Target, UPF0235 protein CL469_00980 from an Acidimicrobiaceae bacterium: MENSCIIEARVIPRAQEQKILLQGEIIKIRITEAPVGGRGNESVCRILAKSLKIPKYLISIRSGHKSKKKRVLIEGLSEHEVKKRLSKLAD

Starting binder, a nanobody (VHH): QVQLVESGGGLVQAEGSLRLSCLVSGDISSDYDLGWYRQAPGKQREFVARINYYGDTLYADSVRGRFTISKDNSKKTLYLQMGSLQPEDTAVYYCRLLLDGIYWGQGTQVTVSS

Folding the sequences together gives this model.
Amino acid sequence: MENSCIIEARVIPRAQEQKILLQGEIIKIRITEAPVGGRGNESVCRILAKSLKIPKYLISIRSGHKSKKKRVLIEGLSEHEVKKRLSKLAD
Amino acid sequence: QVQLVESGGGLVQAEGSLRLSCLVSGDISSDYDLGWYRQAPGKQREFVARINYYGDTLYADSVRGRFTISKDNSKKTLYLQMGSLQPEDTAVYYCRLLLDGIYWGQGTQVTVSS
Repeated sequence: MENSCIIEARVIPRAQEQKILLQGEIIKIRITEAPVGGRGNESVCRILAKSLKIPKYLISIRSGHKSKKKRVLIEGLSEHEVKKRLSKLAD
Repeated sequence: QVQLVESGGGLVQAEGSLRLSCLVSGDISSDYDLGWYRQAPGKQREFVARINYYGDTLYADSVRGRFTISKDNSKKTLYLQMGSLQPEDTAVYYCRLLLDGIYWGQGTQVTVSS
């Protein structure tokens, strides 16, 4: 049985560096691109894949393609495991 | 009820081309991802390519530049144009729909001879 989850991510555009932060229950994703469009969405998926150490094809945006608030499907990881892996970014 | 039916597989010589089709029946008017996976004998099923509702694509590194995924919304059909085929591309190719769950087709055999 596949453990998958949908997370809500808040995109922070036009940042100086790409970074992902878990602040309480809120997953914030800093990107260098504009907040909408294909390149911004691709960056969200890429940075999540890198941070979670899973292949990018397991990550897809389910809604909010033109919004800073995006619902993102992560295949093969539970929400608990996603947050666990993201909390290790404290350093 | 959603159903996926692949077609277009067959035997082809190395460096040849094939076009796979996947006919999608049922209601897919909501956000979806459609994709192709493949499985060679004795190996795990692996990702090939996907295309979402908005037309965004993603390819496995092993097929980038050789395969093109596309869709025809009016015909409810997903395509995979495969070029520069090599023996290692031999596999059963599966269509996958990600919607409210995961749906798989029955697969179509692609055999690339040297």

The site spans the target's helical residues G38, K56 and Y57, the strand residues I59 to S63 and L73, and nearby loop residues including H65 and E75. The nanobody faces it with its framework and its binding loops, CDR1, CDR2 and CDR3. Numbering runs sequentially along each chain, without an antibody numbering scheme.

All structures and binding effects here are model predictions, not experimental findings. Each step makes replacements in the baseline, the best binder so far.

## Step 1

What follows from replacing R with M at position 50, in CDR2?

Result: Predicted affinity falls sharply, and the baseline stays. The binder's R50 hydrogen-bonds to the backbone of target Y57 and I59 and rests against Y57. With M50, the model finds no reliable binding arrangement. Methionine is long and flexible but cannot donate those hydrogen bonds, which probably explains the loss.

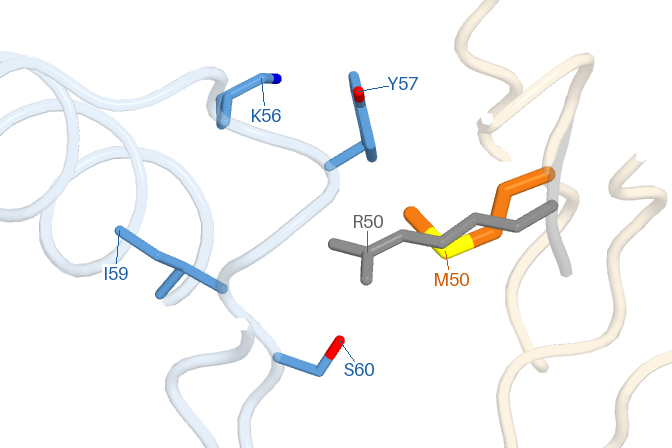
R to M at position 50 near target K56, Y57, I59 and S60, with the old side chain gray, the new one orange and target residues blue. Dashes in these pictures mark polar contacts in a single prediction; the text follows the consensus of the predictions, so the two can differ.

## Step 2

How does R to M at position 50 fare together with L to P at position 58, both in CDR2?

Result: The pair is predicted to destabilize the complex greatly and is dropped. Binder L58 normally lies against target K56 and Y57, but this variant has no dependable placement. Proline could distort the backbone, though M50 alone already causes a large loss, so proline's share is unknown.

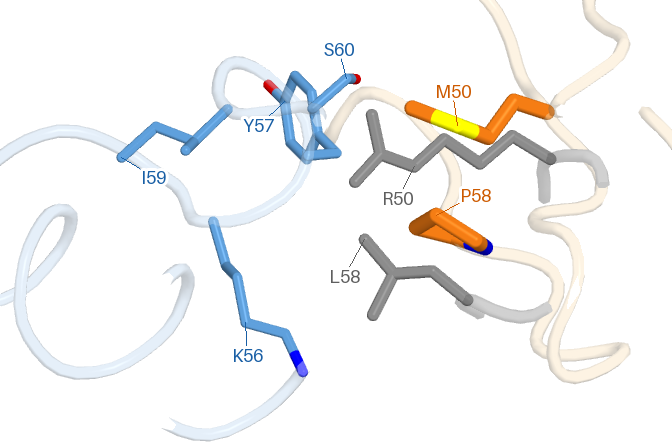
R to M at position 50 and L to P at position 58, with target K56, Y57, I59 and S60.

## Step 3

What is the effect of D to E at position 56, in CDR2?

Result: Predicted affinity is about unchanged, so the baseline keeps D56. That aspartate has no lasting contact with the target, and the longer glutamate only grazes target G37 and G38. Keeping the same charge at the edge of the interface appears to change little.

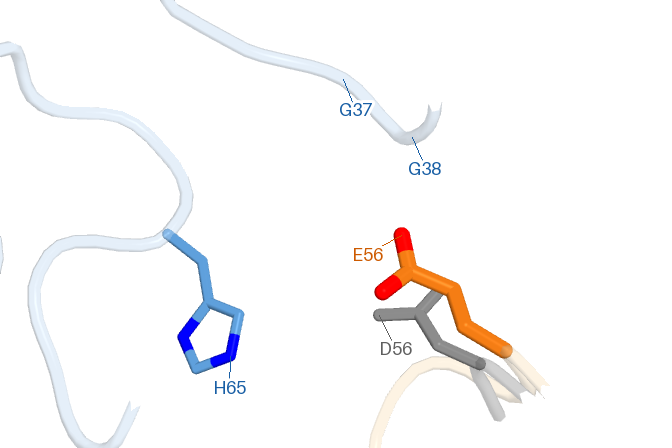
D to E at position 56, with target G37, G38 and H65.

## Step 4

How does the model respond to L to I at position 58, in CDR2?

Result: The variant is far less likely to bind, by the model, and L58 stays. Leucine nestles against target K56 and Y57, whereas the isoleucine variant cannot be placed with confidence. The two are equally large and hydrophobic, but isoleucine branches closer to the backbone, suggesting that shape matters here.

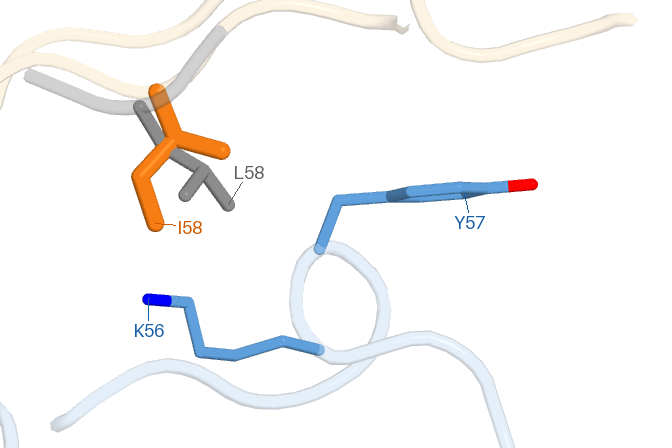
L to I at position 58, with target K56 and Y57.

## Step 5

What happens with L to A at position 99, in CDR3?

Result: Predicted affinity falls, and the replacement is discarded. Binder L99 only brushes target R62. A99 forms a backbone hydrogen bond to that residue, and the binder shifts on the target. An added bond would ordinarily help, so these contacts do not explain the decline.

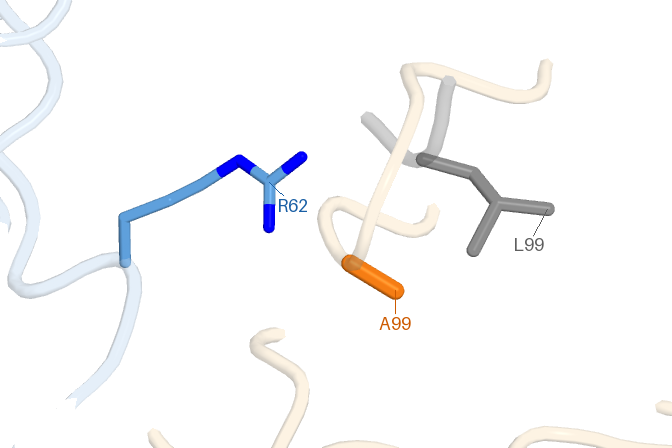
L to A at position 99, with target R62.

## Step 6

Where does D to Y at position 31, in CDR1, lead?

Result: It is predicted to destabilize the complex, so D31 remains. The binder's D31 makes a backbone hydrogen bond to target R62, while the Y31 variant has no trustworthy docked position. Tyrosine's bulk may disturb the loop, or the negative charge may be missed near the positive R62.

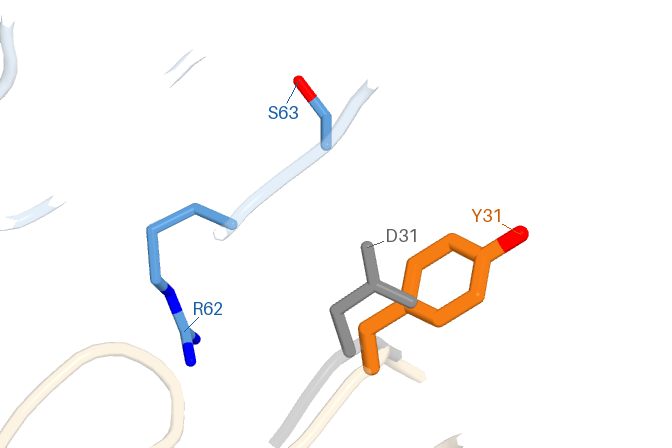
D to Y at position 31, overlaid on the earlier design's pose, with target R62 and S63.

## Step 7

What comes of combining L to F at position 58, in CDR2, with L to A at position 98, in CDR3?

Result: Predicted affinity drops steeply, and neither is kept. In the baseline, L58 meets target K56 and Y57, and L98 meets target R62 and L73. The variant leaves the model unsure where the binder sits. Phenylalanine may crowd one patch and alanine underfill the other, but their effects cannot be separated.

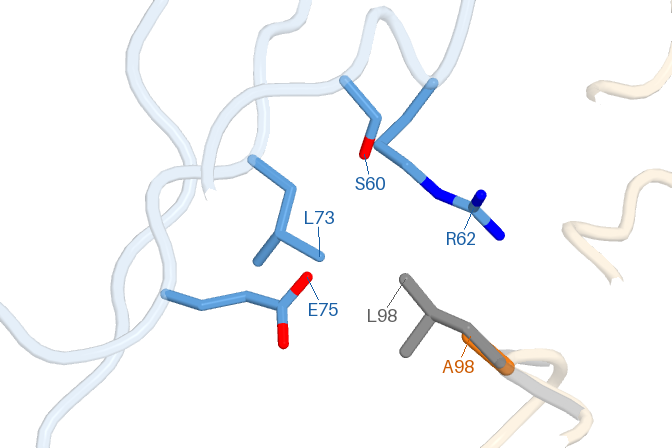
L to A at position 98, overlaid on the earlier design's pose, with target S60, R62, L73 and E75.

## Step 8

How do Y to M at position 59, in CDR2, and L to V at position 98, in CDR3, perform together?

Result: The pair is predicted to stabilize the complex, and both enter the baseline. Binder position 59 has no persistent target contact with either side chain. V98 gives up leucine's contact with target L73, still leans on target R62 and adds a backbone hydrogen bond to it. Elsewhere, binder Y54 gains contact with target K66.

The shorter valine may let the loop settle against R62, but neither replacement is tested alone, so the credit belongs to the pair.

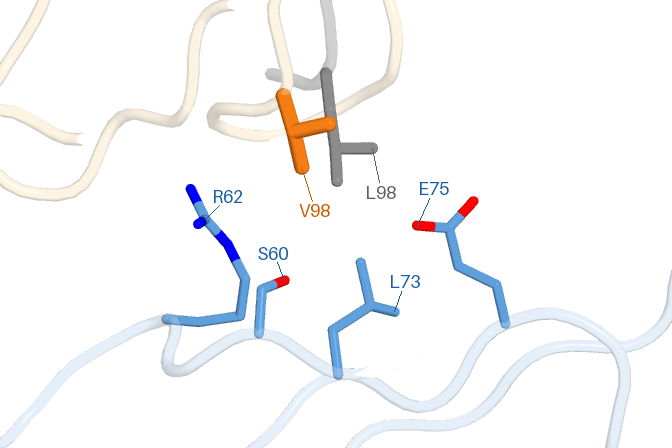
L to V at position 98, with target S60, R62, L73 and E75.

## Step 9

What does R to H at position 96, in CDR3, do?

Result: By the model, binding becomes much less likely, and R96 is retained. This arginine forms a salt bridge with target E75; with histidine, no convincing complex emerges. Histidine is shorter and mostly uncharged at neutral pH, so it probably cannot sustain that pairing.

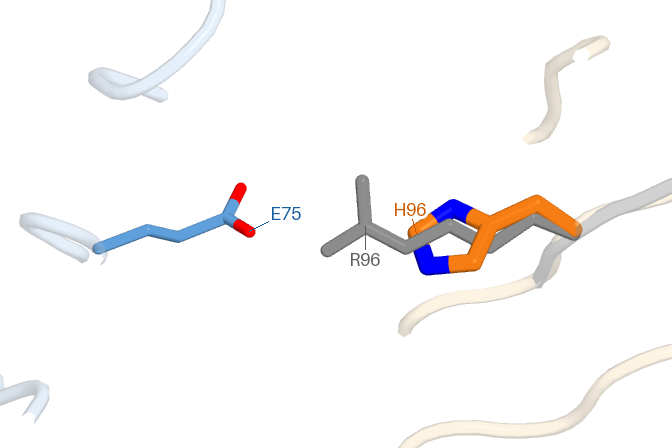
R to H at position 96, overlaid on the earlier design's pose, with target E75.

## Step 10

How does Y to S at position 54, in CDR2, turn out?

Result: A large fall in predicted affinity leaves the baseline as it is. Binder Y54 lies against target H65 and K66, and the serine variant has no well-defined placement. Serine keeps a hydroxyl but lacks the broad ring that presumably supports this packing.

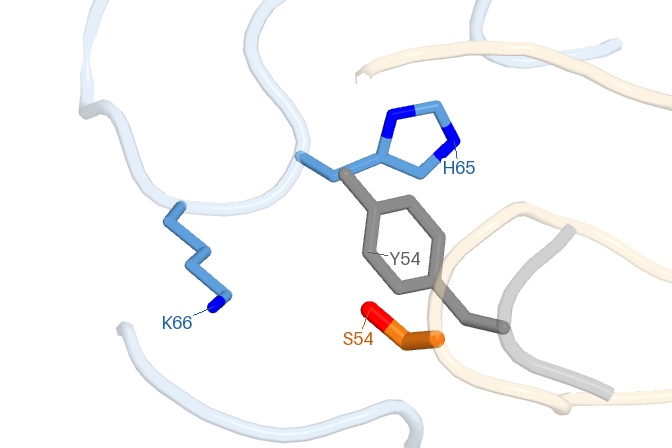
Y to S at position 54, with target H65 and K66.

## Step 11

What is the outcome of Y to S at position 32, in CDR1, plus V to Q at position 98, in CDR3?

Result: The combination is predicted to destabilize the complex severely and is set aside. Binder Y32 lightly touches target R62, while S32 holds no regular contact. Q98 reaches target L73 but loses valine's packing and backbone hydrogen bond with R62. The baseline's salt bridge from binder D33 to R62 also disappears, as does the contact from binder Y54 to target K66.

A loosened hold on R62 is a plausible cause, though either replacement could be responsible.

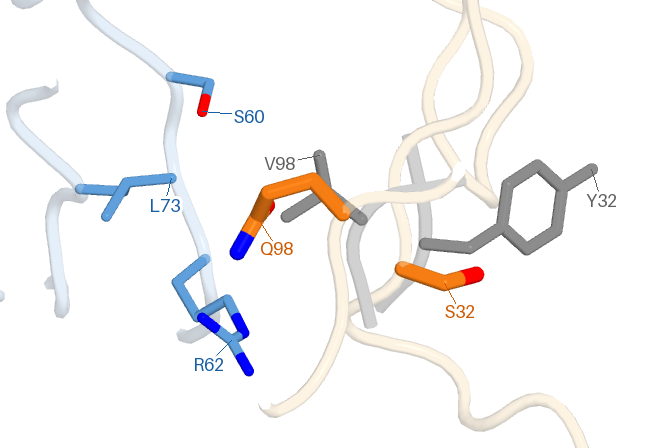
V to Q at position 98 and Y to S at position 32, with target S60, R62 and L73.

## Step 12

What follows from I to F at position 102, in CDR3?

Result: Predicted affinity rises, and F102 joins the baseline. Binder I102 makes no consistent target contact, whereas phenylalanine packs against target M1, L73 and E75. Its larger, flat ring appears to reach a partly hydrophobic surface that isoleucine leaves uncovered.

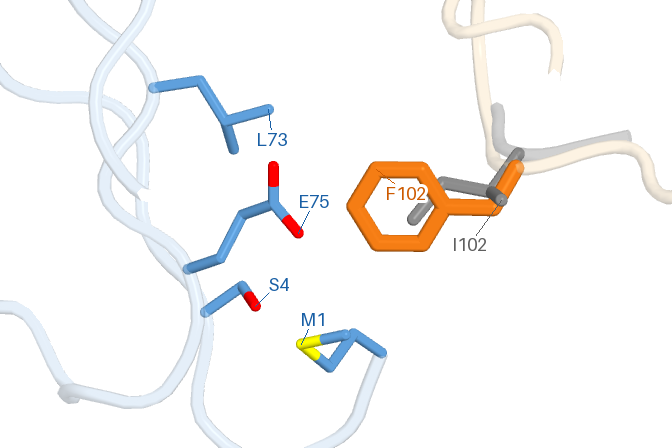
I to F at position 102, with target M1, S4, L73 and E75.

## Step 13

How does Y to L at position 54, in CDR2, fare?

Result: The model rates this variant much less likely to bind, so Y54 stays. Tyrosine's packing against target H65 and K66 gives way to an uncertain binding arrangement. Together with the serine result, this suggests that neither a hydroxyl nor a hydrophobic side chain alone stands in for the aromatic ring.

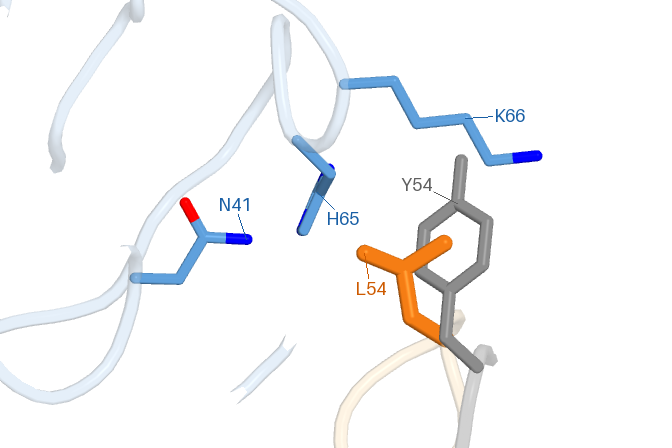
Y to L at position 54, overlaid on the earlier design's pose, with target N41, H65 and K66.

## Step 14

What is the effect of R to Y at position 50, in CDR2?

Result: Predicted affinity falls a long way, and R50 is kept. In this baseline, the arginine hydrogen-bonds to the backbone of target Y57 and I59 and presses against Y57 and S60. The tyrosine variant cannot be positioned reliably. Like methionine, tyrosine probably fails to match arginine's reach and its ability to donate several hydrogen bonds.

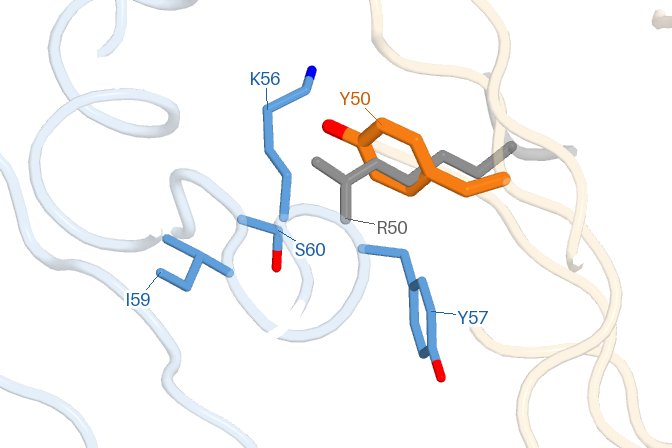
R to Y at position 50, with target K56, Y57, I59 and S60.

## Step 15

What happens when L to M at position 34, in CDR1, accompanies G to E at position 101, in CDR3?

Result: The two are predicted to destabilize the complex strongly and are not carried forward. Neither original binder residue has a sustained target contact, yet the variant lacks a credible placement. Contacts do not explain this. Altered internal packing or the loss of glycine's flexibility might reshape a loop, but neither replacement is isolated.

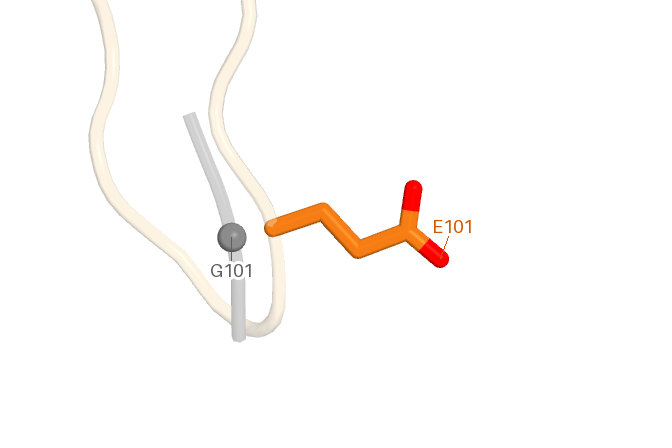
G to E at position 101, overlaid on the earlier design's pose, with no target residue close enough to draw.

## Step 16

Where does F to K at position 102, in CDR3, lead?

Result: Binding is far less likely, by the model, and F102 remains. Its ring covers target M1, L73 and E75, while the lysine variant has no settled position. Lysine could in principle pair with E75, but the results with isoleucine, phenylalanine and lysine suggest that this spot favors a broad nonpolar surface.

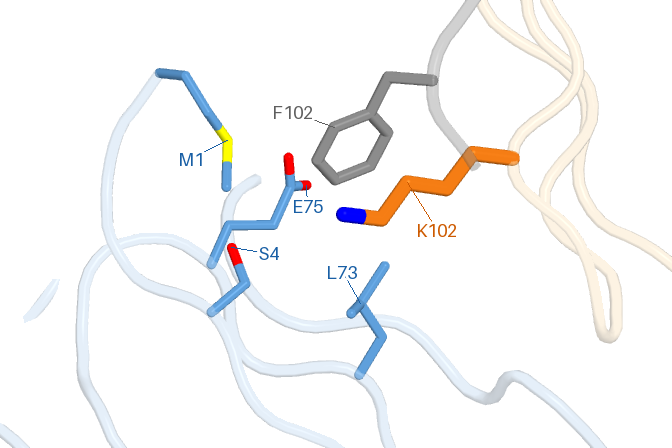
F to K at position 102, with target M1, S4, L73 and E75.

## Step 17

What comes of D to E at position 56, in CDR2, with R to E at position 96, in CDR3?

Result: Predicted affinity plunges, and the baseline stands. Binder D56 only skims target G38, while R96 forms its salt bridge with target E75. The model cannot place the variant with any certainty. E56 alone changes little in an earlier baseline, so the likelier cause is E96, which would set a negative charge against E75.

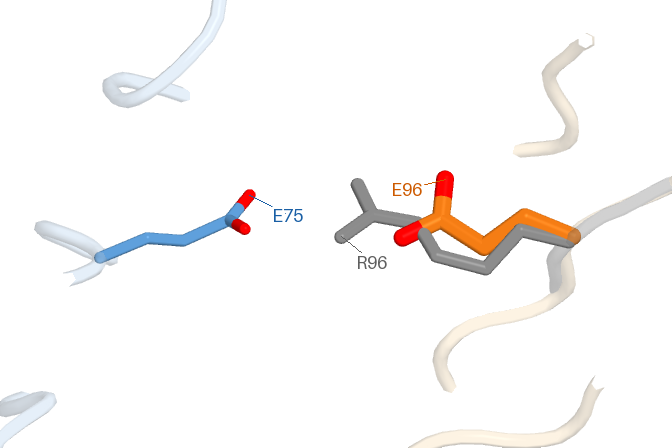
R to E at position 96, overlaid on the earlier design's pose, with target E75.

## The resulting design

The best design overall is the baseline from step 12: QVQLVESGGGLVQAEGSLRLSCLVSGDISSDYDLGWYRQAPGKQREFVARINYYGDTLMADSVRGRFTISKDNSKKTLYLQMGSLQPEDTAVYYCRLVLDGFYWGQGTQVTVSS

It carries Y to M at position 59, L to V at position 98 and I to F at position 102. By the model, it is far more likely to bind than the starting nanobody, although its predicted interface is only moderately confident.

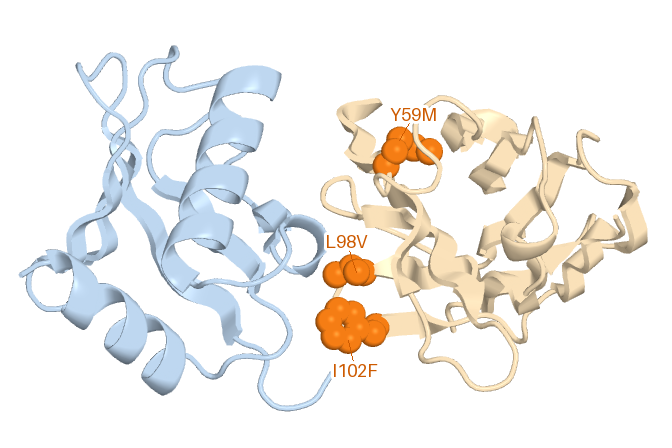
The whole final complex, with the target pale blue, the binder pale orange and side chains that differ from the start as orange spheres.

## What this target wants

The predictions favor arginine at binder position 50, for hydrogen bonds to the backbone of target Y57 and I59, and at position 96, for a salt bridge with target E75. They favor tyrosine at 54 against target H65 and K66, and phenylalanine at 102 against target M1, L73 and E75. Leucine is preferred at 58, against target K56 and Y57, with framework F47 also resting on Y57.

Target R62 is a hub, taking a salt bridge from binder D33 and backbone hydrogen bonds with binder D31, V98 and L99. A compact hydrophobic side chain appears to suit position 98, though the gain with valine is seen only alongside M59.

The predictions argue against replacing either arginine, removing the ring at 54 or 102, moving the side-chain branch at 58, or placing tyrosine at 31 or alanine at 99. They also counsel care with loop residues that do not touch the target, since changing positions 34 and 101 together brings a large predicted loss.